Stepwise mutation of a minibinder against Evansella acylphosphatase

The target was acylphosphatase from Evansella.

Target sequence: MVRYKGVVEGRVQGVGFRYFTKQLALEAELTGWVKNTPEGTVEFEVQGNRSAVRSFMRKIQQAKYPAKVTNLSLKNIHPLNNETKFKIIYT

Starting minibinder sequence: SIREQVRRFMRMFKGLFRRLKRKGASREELMRFLNSLAEVVRNFPSEELRRRYMREVERAMREVAQ

Structure prediction before any mutation:
């Protein structure tokens, strides 16, 4: 069980990216959250099986039109107990 | 081509919408999804693509609102 915090830069707001991110997480049975930031980036935390989390992070970088990822910053962080959902945070 | 990229994007999002409905998403959640999709569609590169896909989004919005 691993958890990562990520910051995604590029054309990533207003392009359906948070829903794409949620789809990837649900398909891989991952938990966490994703949100837009005031700075124009997307932040997320993702948790689950190590190989599934690595695949998720790779697919985030490969987002297709209309999104364009130019940088992904990642930090390994402490896993949470009892997280069962992957949520989009609005605001 | 840009047409193919738009088509692929819309197919993915239609699949996401159907999944949300199957999982019991609320009317409010479905409407948020469709509003976000409408924002993307309004920025498609041609008027033909914008009109074609906005009609689909608006139809889905009316169905959710009922």
């Amino acid at each position: 069980m691993v958890r990562y915090k990520g910051v995604v830069e590029g054309r990533v707001q207003g392009v359906g990216f948070r829903y794409f991110t949620k789809q990837l997480a649900l398909e891989a049975e991952l938990t966490g959250w994703v949100k837009n930031t005031p700075e124009g980036t997307v932040e997320f935390e993702v948790q689950g099986n190590r190989s599934a989390v690595r695949s998720f992070m790779r697919k985030i970088q490969q987002a297709k039109y209309p999104a364009k990822v130019t940088n992904l910053s990642l930090k390994n962080i402490h896993p949470l107990n009892n997280e069962t959902k992957f949520k989009i945070i609005y605001t | 081509s840009i047409r193919e990229q738009v088509r692929r994007f819309m197919r993915m999002f239609k699949g996401l919408f159907r999944r949300l409905k199957r999982k019991g998403a609320s009317r409010e959640e479905l409407m948020r999804f469709l509003n976000s999709l409408a924002e993307v569609v309004r920025n498609f590169p041609s008027e033909e693509l914008r009109r074609r896909y906005m009609r689909e989004v608006e139809r889905a919005m009316r169905e959710v609102a009922q």

All structures were computed, and every effect on binding was judged from a structure prediction model's assessment of the interface rather than measured.

The first step introduced I2E into the binder's first helix, and predicted affinity fell sharply. Ile2 had rested against Tyr65 in a target loop, whereas Glu2 made no lasting contact with the target. Binder Met12 gained a contact with target Gln23, but this did not compensate. A charged carboxylate was probably a poor substitute for a hydrocarbon side chain beside the aromatic ring, and Ile2 was retained.

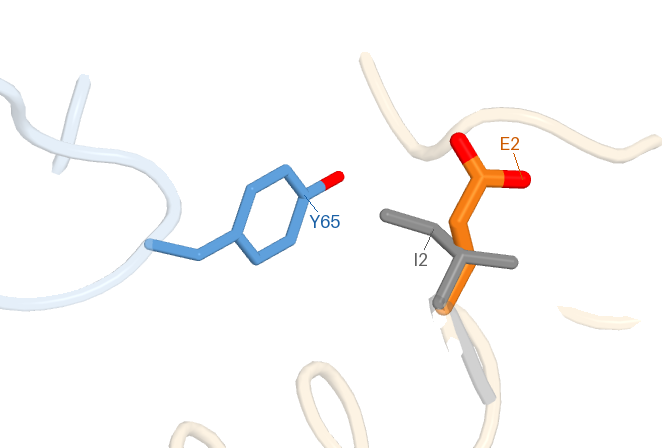
The I2E mutation beside target Tyr65, with the old side chain in gray, the new one in orange and the target in blue. In every panel, a dashed line is a polar contact in that particular model; a bond that most other predictions lack is treated as absent in the text.

The second step, V40A in the second helix, made the design much less likely to bind, by the model. Val40 had touched both Val15 and Pro66 of the target, but alanine reached only Val15. Binder Phe9, Glu39 and Asn43 gained contacts around target Gly14 and Val15, while Ile2, Val6 and Phe44 all lost theirs with target Tyr65. In this sequence, the smaller residue appeared to favor one target loop at the expense of the other. The parent sequence, meaning the best design so far, was unchanged.

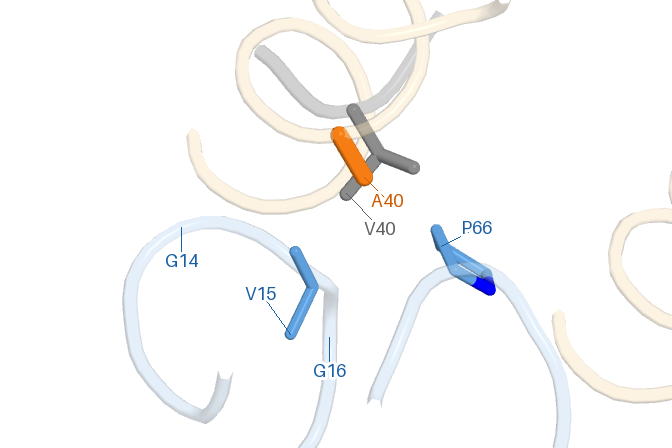
V40A with target Gly14, Val15, Gly16 and Pro66.

A large fall in predicted affinity followed L16A in the first helix. Leu16 had lain across Tyr19 and Gln23 on the target helix, whereas alanine only grazed Gln23. Binder Met12 also lost contact with target Phe20. A methyl group was presumably too short to cover this surface, and the mutation was discarded.

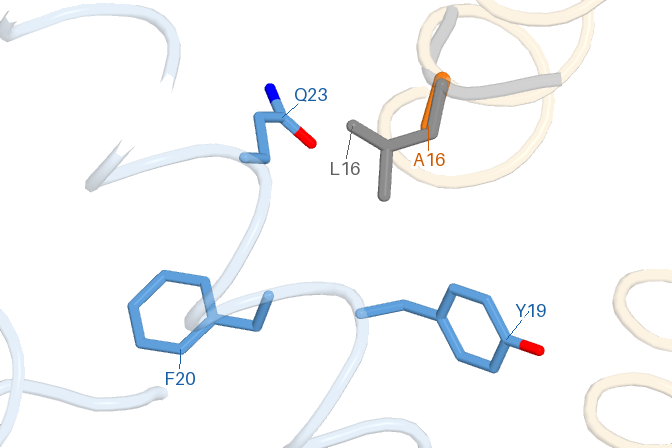
L16A opposite target Tyr19, Phe20 and Gln23.

The fourth step combined I2M and V40M, and the model rated the product far less likely to bind. Ile2 had contacted target Tyr65, and Val40 had contacted target Val15 and Pro66, but the double mutant could not be placed on the target with confidence. Longer, more flexible side chains may have fitted these sites poorly, although there were no reliable new contacts to show this or to separate the two mutations. Neither was kept.

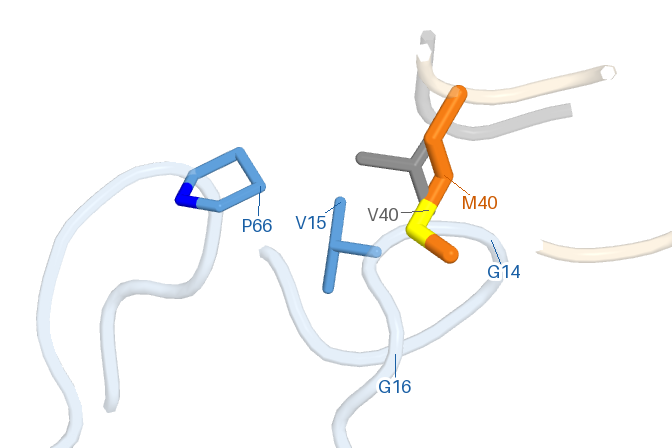
V40M with target Gly14, Val15, Gly16 and Pro66.

With L16I in the first helix and S36E in the second, predicted affinity rose substantially. Ile16 preserved the contacts that leucine had made with target Tyr19 and Gln23. Glu36 lay against Tyr19, as serine had, and added a salt bridge to target Arg18. Pairing a longer, acidic side chain with this arginine was the most evident explanation, although neither mutation was tested alone. Both entered the parent sequence.

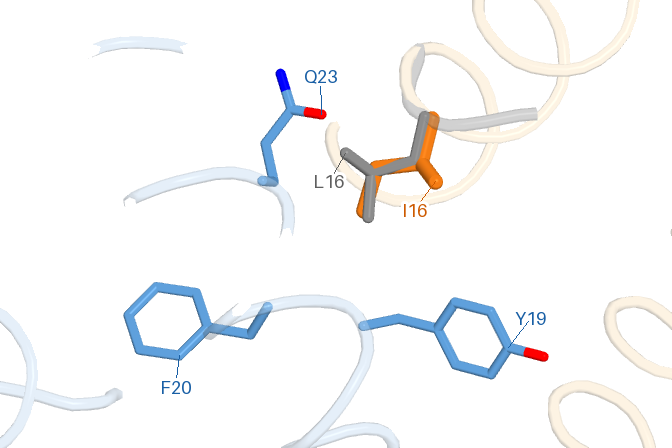
L16I opposite target Tyr19, Phe20 and Gln23.

In the sixth step, F13M in the first helix made the design more likely to bind, by the model. Phe13 had pressed against target Gly16 and Tyr19, while Met13 only brushed Gly16. A hydrogen bond from binder Arg19 to target Gln23 also disappeared. The contacts therefore did not explain the gain, though a flexible side chain may have been easier to accommodate than a rigid ring. Met13 was carried forward.

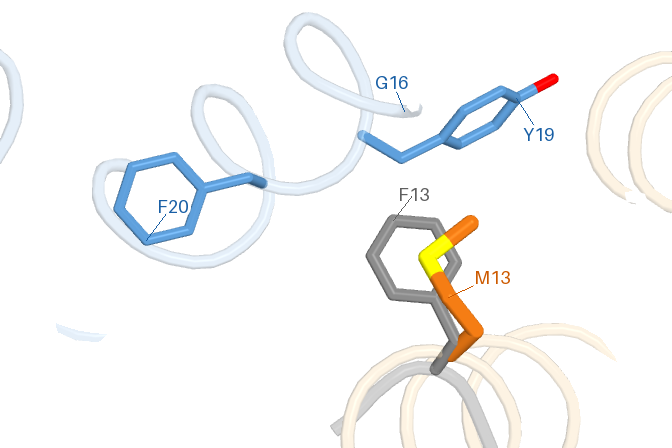
F13M near target Gly16, Tyr19 and Phe20.

The next step paired F9I in the first helix with F33M in the second, and predicted affinity dropped steeply. Each new residue kept its predecessor's target partner, Pro66 for Ile9 and Tyr19 for Met33. Elsewhere, binder Val6 and Phe44 came away from target Tyr65, while Met13 and Glu39 gained contacts with target Tyr19 and Gly14, respectively. One or both phenylalanine rings may have helped to seat the binder against the Tyr65 loop, and both were retained.

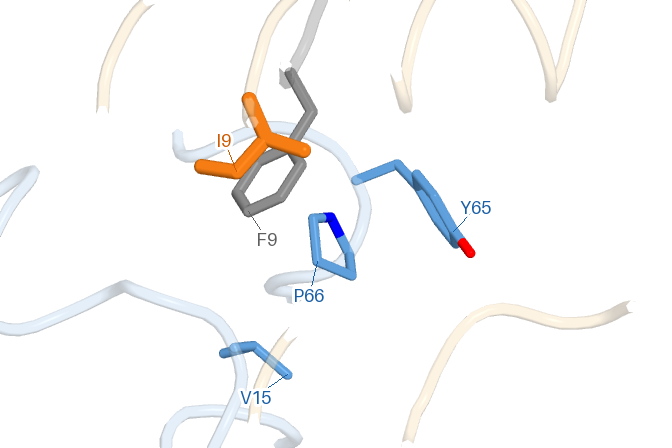
F9I with target Val15, Tyr65 and Pro66.

F9Q, made alone, left the design much less likely to bind in the model. Phe9 had rested on target Pro66, and with glutamine in its place no reliable arrangement of the complex emerged. Aromatic rings often stack well against proline, and a polar amide probably could not supply the same broad, nonpolar face. The parent sequence kept Phe9.

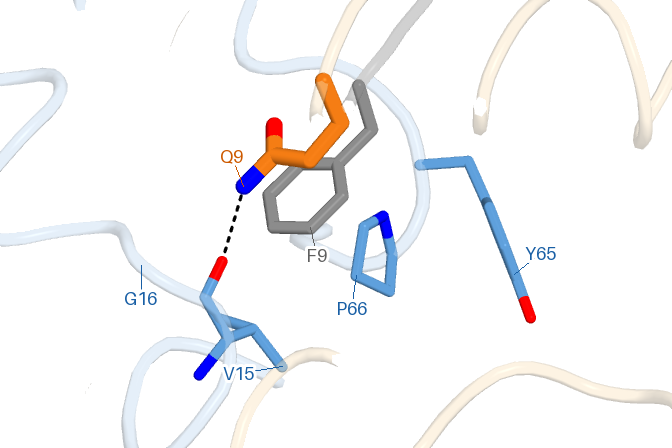
F9Q with target Val15, Gly16, Tyr65 and Pro66.

The ninth step brought together L20M in the first helix and V40A in the second, and predicted affinity rose. Leu20 had had no consistent target partner, but Met20 reached Tyr19. Ala40 gave up the valine contacts with target Val15 and Pro66, and its backbone formed a hydrogen bond with that of target Gly14. Binder Phe9 gained a contact with Val15, Met13 settled against target Gly16, and the backbone of Phe33 formed a hydrogen bond to Tyr19.

Both mutations were carried forward. V40A had been strongly unfavorable in the starting design, but this time the contacts with target Tyr65 survived. Alanine may have allowed a closer backbone approach in the altered sequence, or Met20 may have supplied the benefit; the paired change could not distinguish these possibilities.

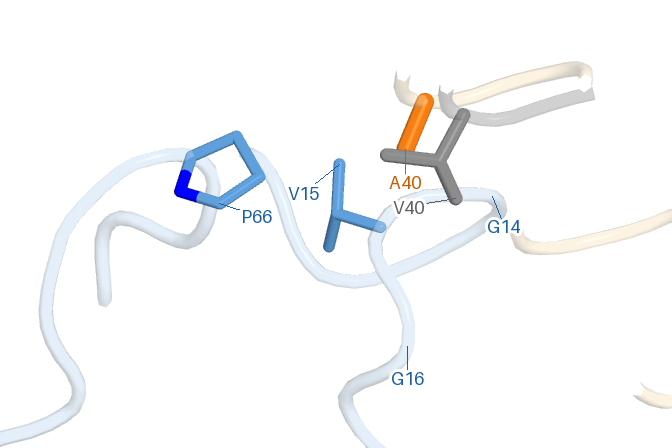
V40A beside target Gly14, Val15, Gly16 and Pro66.

Predicted affinity was essentially unchanged by R8E in the first helix. Arg8 had made no persistent target contact in the parent sequence, whereas Glu8 formed a salt bridge with target Lys64. An ion pair at the edge of an interface may contribute little, because both charges are already well solvated by water. The mutation was not adopted.

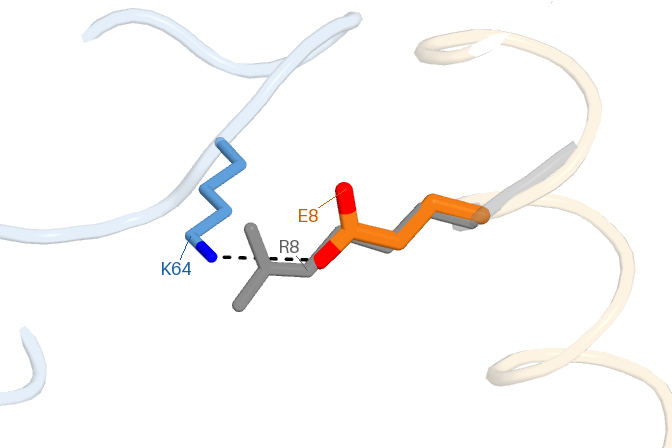
R8E beside target Lys64.

Combining M13Q with E36S made binding less likely, by the model. Gln13 lost the methionine's contact with target Gly16. In the parent sequence, Glu36 lay against target Gly14, Gly16 and Tyr19, accepted hydrogen bonds from the backbone of Val15 and Gly16, and paired with Arg18. Serine only skimmed Arg18 and Tyr19. Binder Met20 also left Tyr19, although Ala40 gained a contact with Val15. Loss of the glutamate network was a plausible cause, but M13Q could have contributed, and both mutations were dropped.

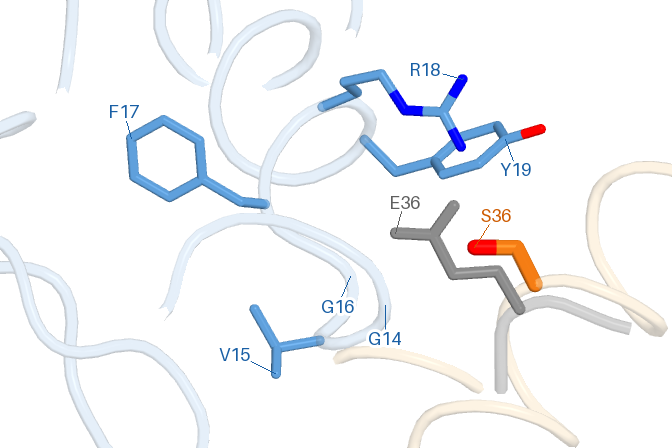
E36S with target Gly14, Val15, Gly16, Phe17, Arg18 and Tyr19.

The twelfth step, Q5K in the first helix with A40R in the second, lowered predicted affinity greatly. Gln5 had leaned on target Tyr65, which Lys5 scarcely reached. Arg40 still formed a hydrogen bond to the backbone of target Gly14, but the binder shifted on the target. Its Arg8 and Met12 replaced Ile2 and Val6 against Tyr65, and Met13 replaced Phe9 against target Val15. Arginine may have been too bulky for a site so close to the target backbone, though its effect was not isolated. The parent sequence stood.

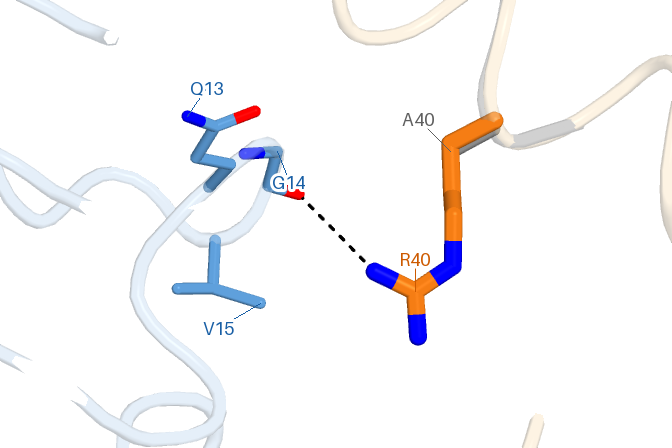
A40R near target Gln13, Gly14 and Val15, with the old binder superimposed on the new pose.

After F33L, the design was about as likely to bind as its parent, according to the model. Leu33 reproduced both the side-chain contact with target Tyr19 and the hydrogen bond from the binder backbone to that residue. This suggested that an aromatic ring was dispensable here if another sizeable hydrophobic group took its place. With no clear gain, Phe33 was kept.

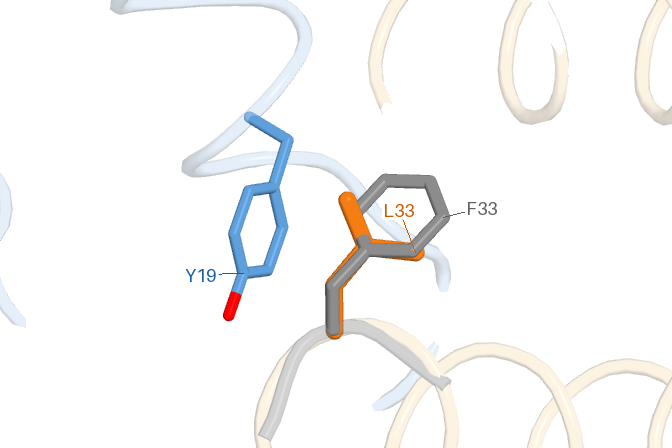
F33L beside target Tyr19.

F9M and F33M were then introduced together, and predicted affinity fell markedly. Phe9 had spanned target Val15 and Pro66, but Met9 touched only Pro66. Met33 preserved both interactions with target Tyr19. New contacts from binder Ala40 to Val15 and from binder Pro45 to target Tyr65 did not make up the difference. Together with the F9Q and F33L results, this pointed toward position 9 as the more sensitive site, although F33M was never tested alone. Neither mutation was retained.

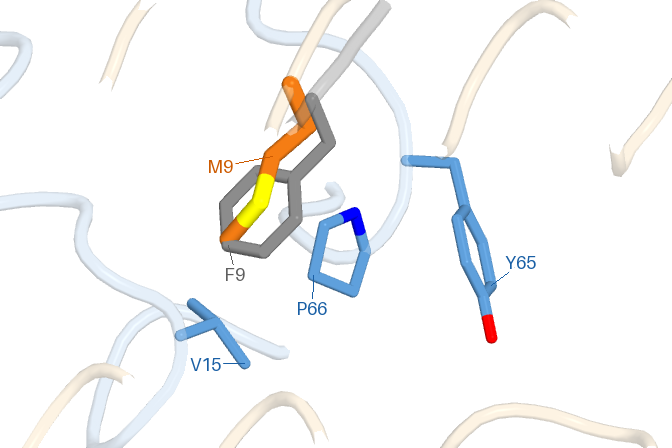
F9M with target Val15, Tyr65 and Pro66.

The fifteenth step placed F33Y and E39G in the second helix and gave a design less likely to bind, by the model. Tyr33 still touched target Tyr19, but the hydrogen bond from its backbone was gone. Glu39 had rested against target Gly14, which Gly39 hardly met. Also lost were the contacts of binder Phe9 with target Val15 and binder Met13 with target Gly16, and the backbone bond from Ala40 to Gly14. Glycine may have loosened the helix, or the added hydroxyl may have disturbed its seating. The pair was set aside.

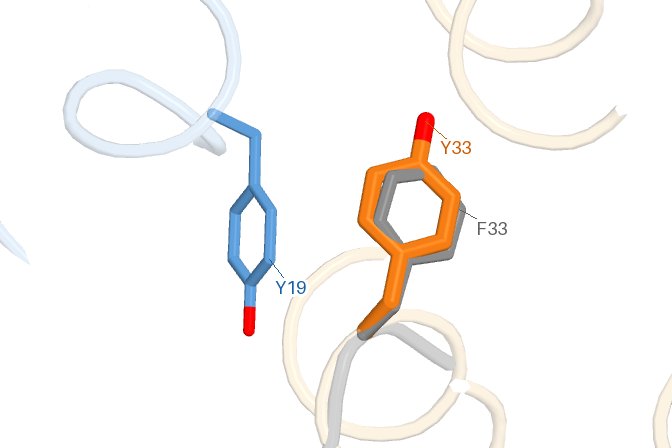
F33Y beside target Tyr19.

R19K in the first helix, together with E39Q, left predicted affinity about level. Binder Arg19 had only a glancing contact with target Gln23, and Lys19 had no regular partner. Gln39 lay against target Gly14 just as glutamate had, suggesting that this contact did not depend on a negative charge. The parent sequence was not altered.

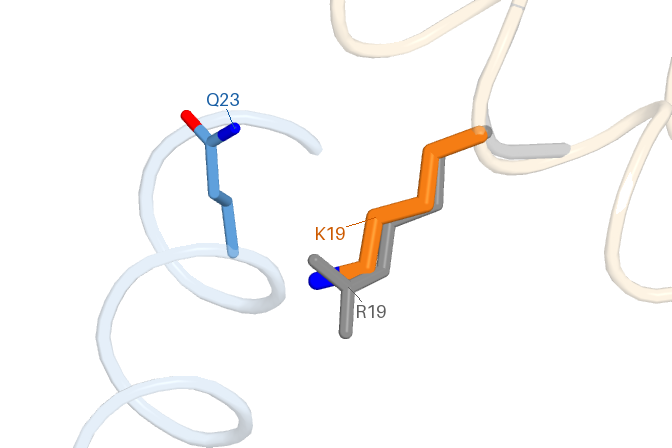
Binder mutation R19K near target Gln23.

The model judged the combination of R8V and E36Q far less likely to bind. Neither arginine nor valine at position 8 engaged the target consistently. Gln36 stayed against target Tyr19, but offered Arg18 a hydrogen bond in place of the salt bridge and lost the glutamate's bonds to the backbone of Val15 and Gly16. Binder Met20 left Tyr19, and the backbone hydrogen bonds of Phe33 and Ala40 disappeared, although Ala40 gained a contact with Val15. Because glutamine is close to glutamate in size, the missing charge was a likely cause. Both mutations were rejected.

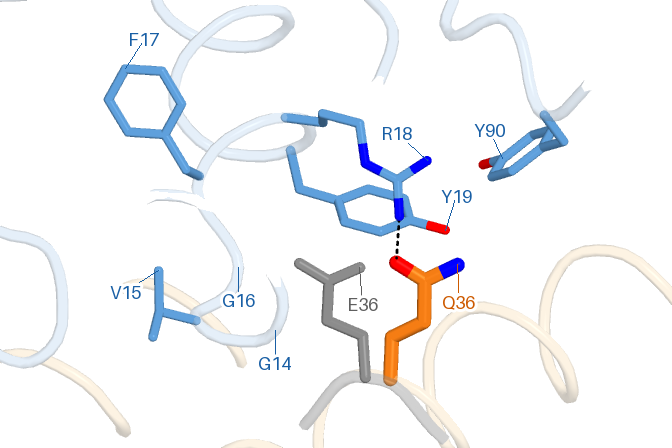
E36Q with target Gly14 through Tyr19 and Tyr90.

When E36Q was paired with R32F, also in the second helix, predicted affinity again fell sharply. Phe32 rested on target Tyr90 as arginine had. Gln36 once more lacked the salt bridge and the bonds to the target backbone, while binder Phe33 lost its hydrogen bond to target Tyr19 and Ala40 gained a contact with target Val15. Similar losses with different accompanying mutations strengthened the inference that the carboxylate mattered, without isolating it. The parent sequence was kept.

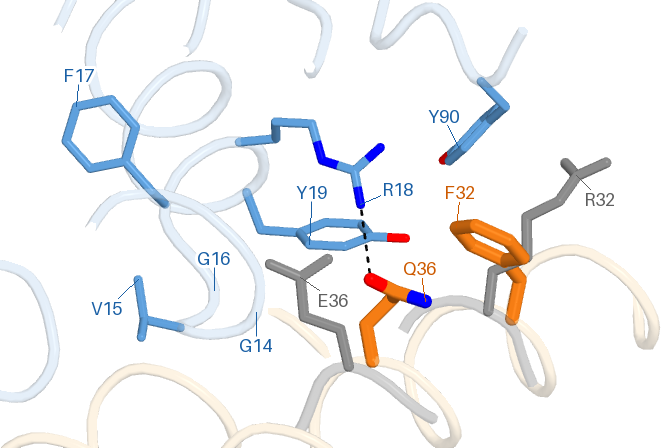
E36Q and R32F with target Gly14 through Tyr19 and Tyr90.

The nineteenth step, R8K with R19E, made no appreciable difference to predicted affinity. Position 8 remained without a stable target contact, and Glu19 lacked the arginine's marginal contact with target Gln23. Tolerance of a charge reversal suggested that binder position 19 was peripheral to the interface. Neither mutation was taken forward.

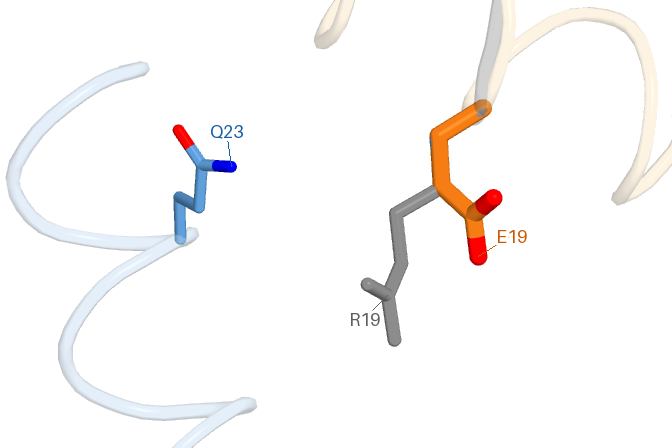
Binder mutation R19E near target Gln23.

The best design overall was the one produced in the ninth step. It carried F13M, L16I, L20M, S36E and V40A, had a confidently predicted interface, and was far more likely to bind than the starting design, by the model.

Final minibinder sequence: SIREQVRRFMRMMKGIFRRMKRKGASREELMRFLNELAEAVRNFPSEELRRRYMREVERAMREVAQ

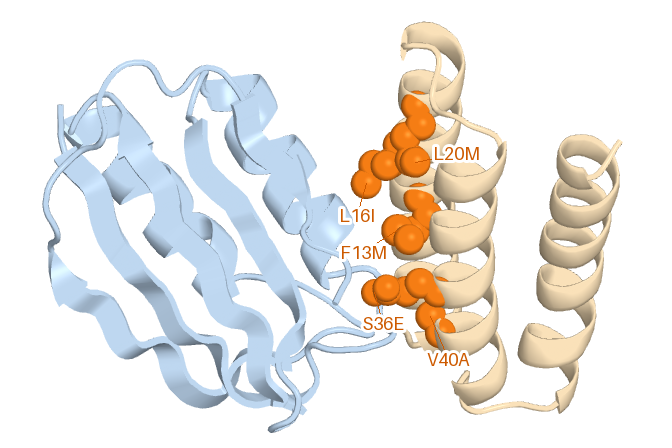
The whole final complex, with the target in pale blue, the binder in pale orange and the side chains that differ from the start as orange spheres.

Taken together, the predictions favored a binder that placed a carboxylate beside target Arg18 and the backbone of Val15 and Gly16, with largely hydrophobic contacts around it. Glu36 filled this role, and every variant that replaced it with serine or glutamine fared worse, although each carried a second mutation. At the target loops, the model preferred aromatic Phe9 against Val15 and Pro66, and nonpolar Ile2 against Tyr65, alongside binder Gln5, Val6 and Phe44. Along the target helix, it favored leucine or isoleucine at position 16 against Tyr19 and Gln23, and phenylalanine or leucine at position 33 against Tyr19. Methionine was preferred to phenylalanine at position 13, near target Gly16. A small Ala40 beside target Gly14 was favored only in the later sequence and in company with Met20.

The predictions argued against glutamate at binder position 2, alanine at position 16 and removal of the ring at position 9. On the weaker evidence of paired mutations, they also argued against long side chains at position 40 and against Tyr33 combined with Gly39. Binder positions 8 and 19 accepted either charge, and an extra salt bridge to target Lys64 brought no clear gain in predicted affinity.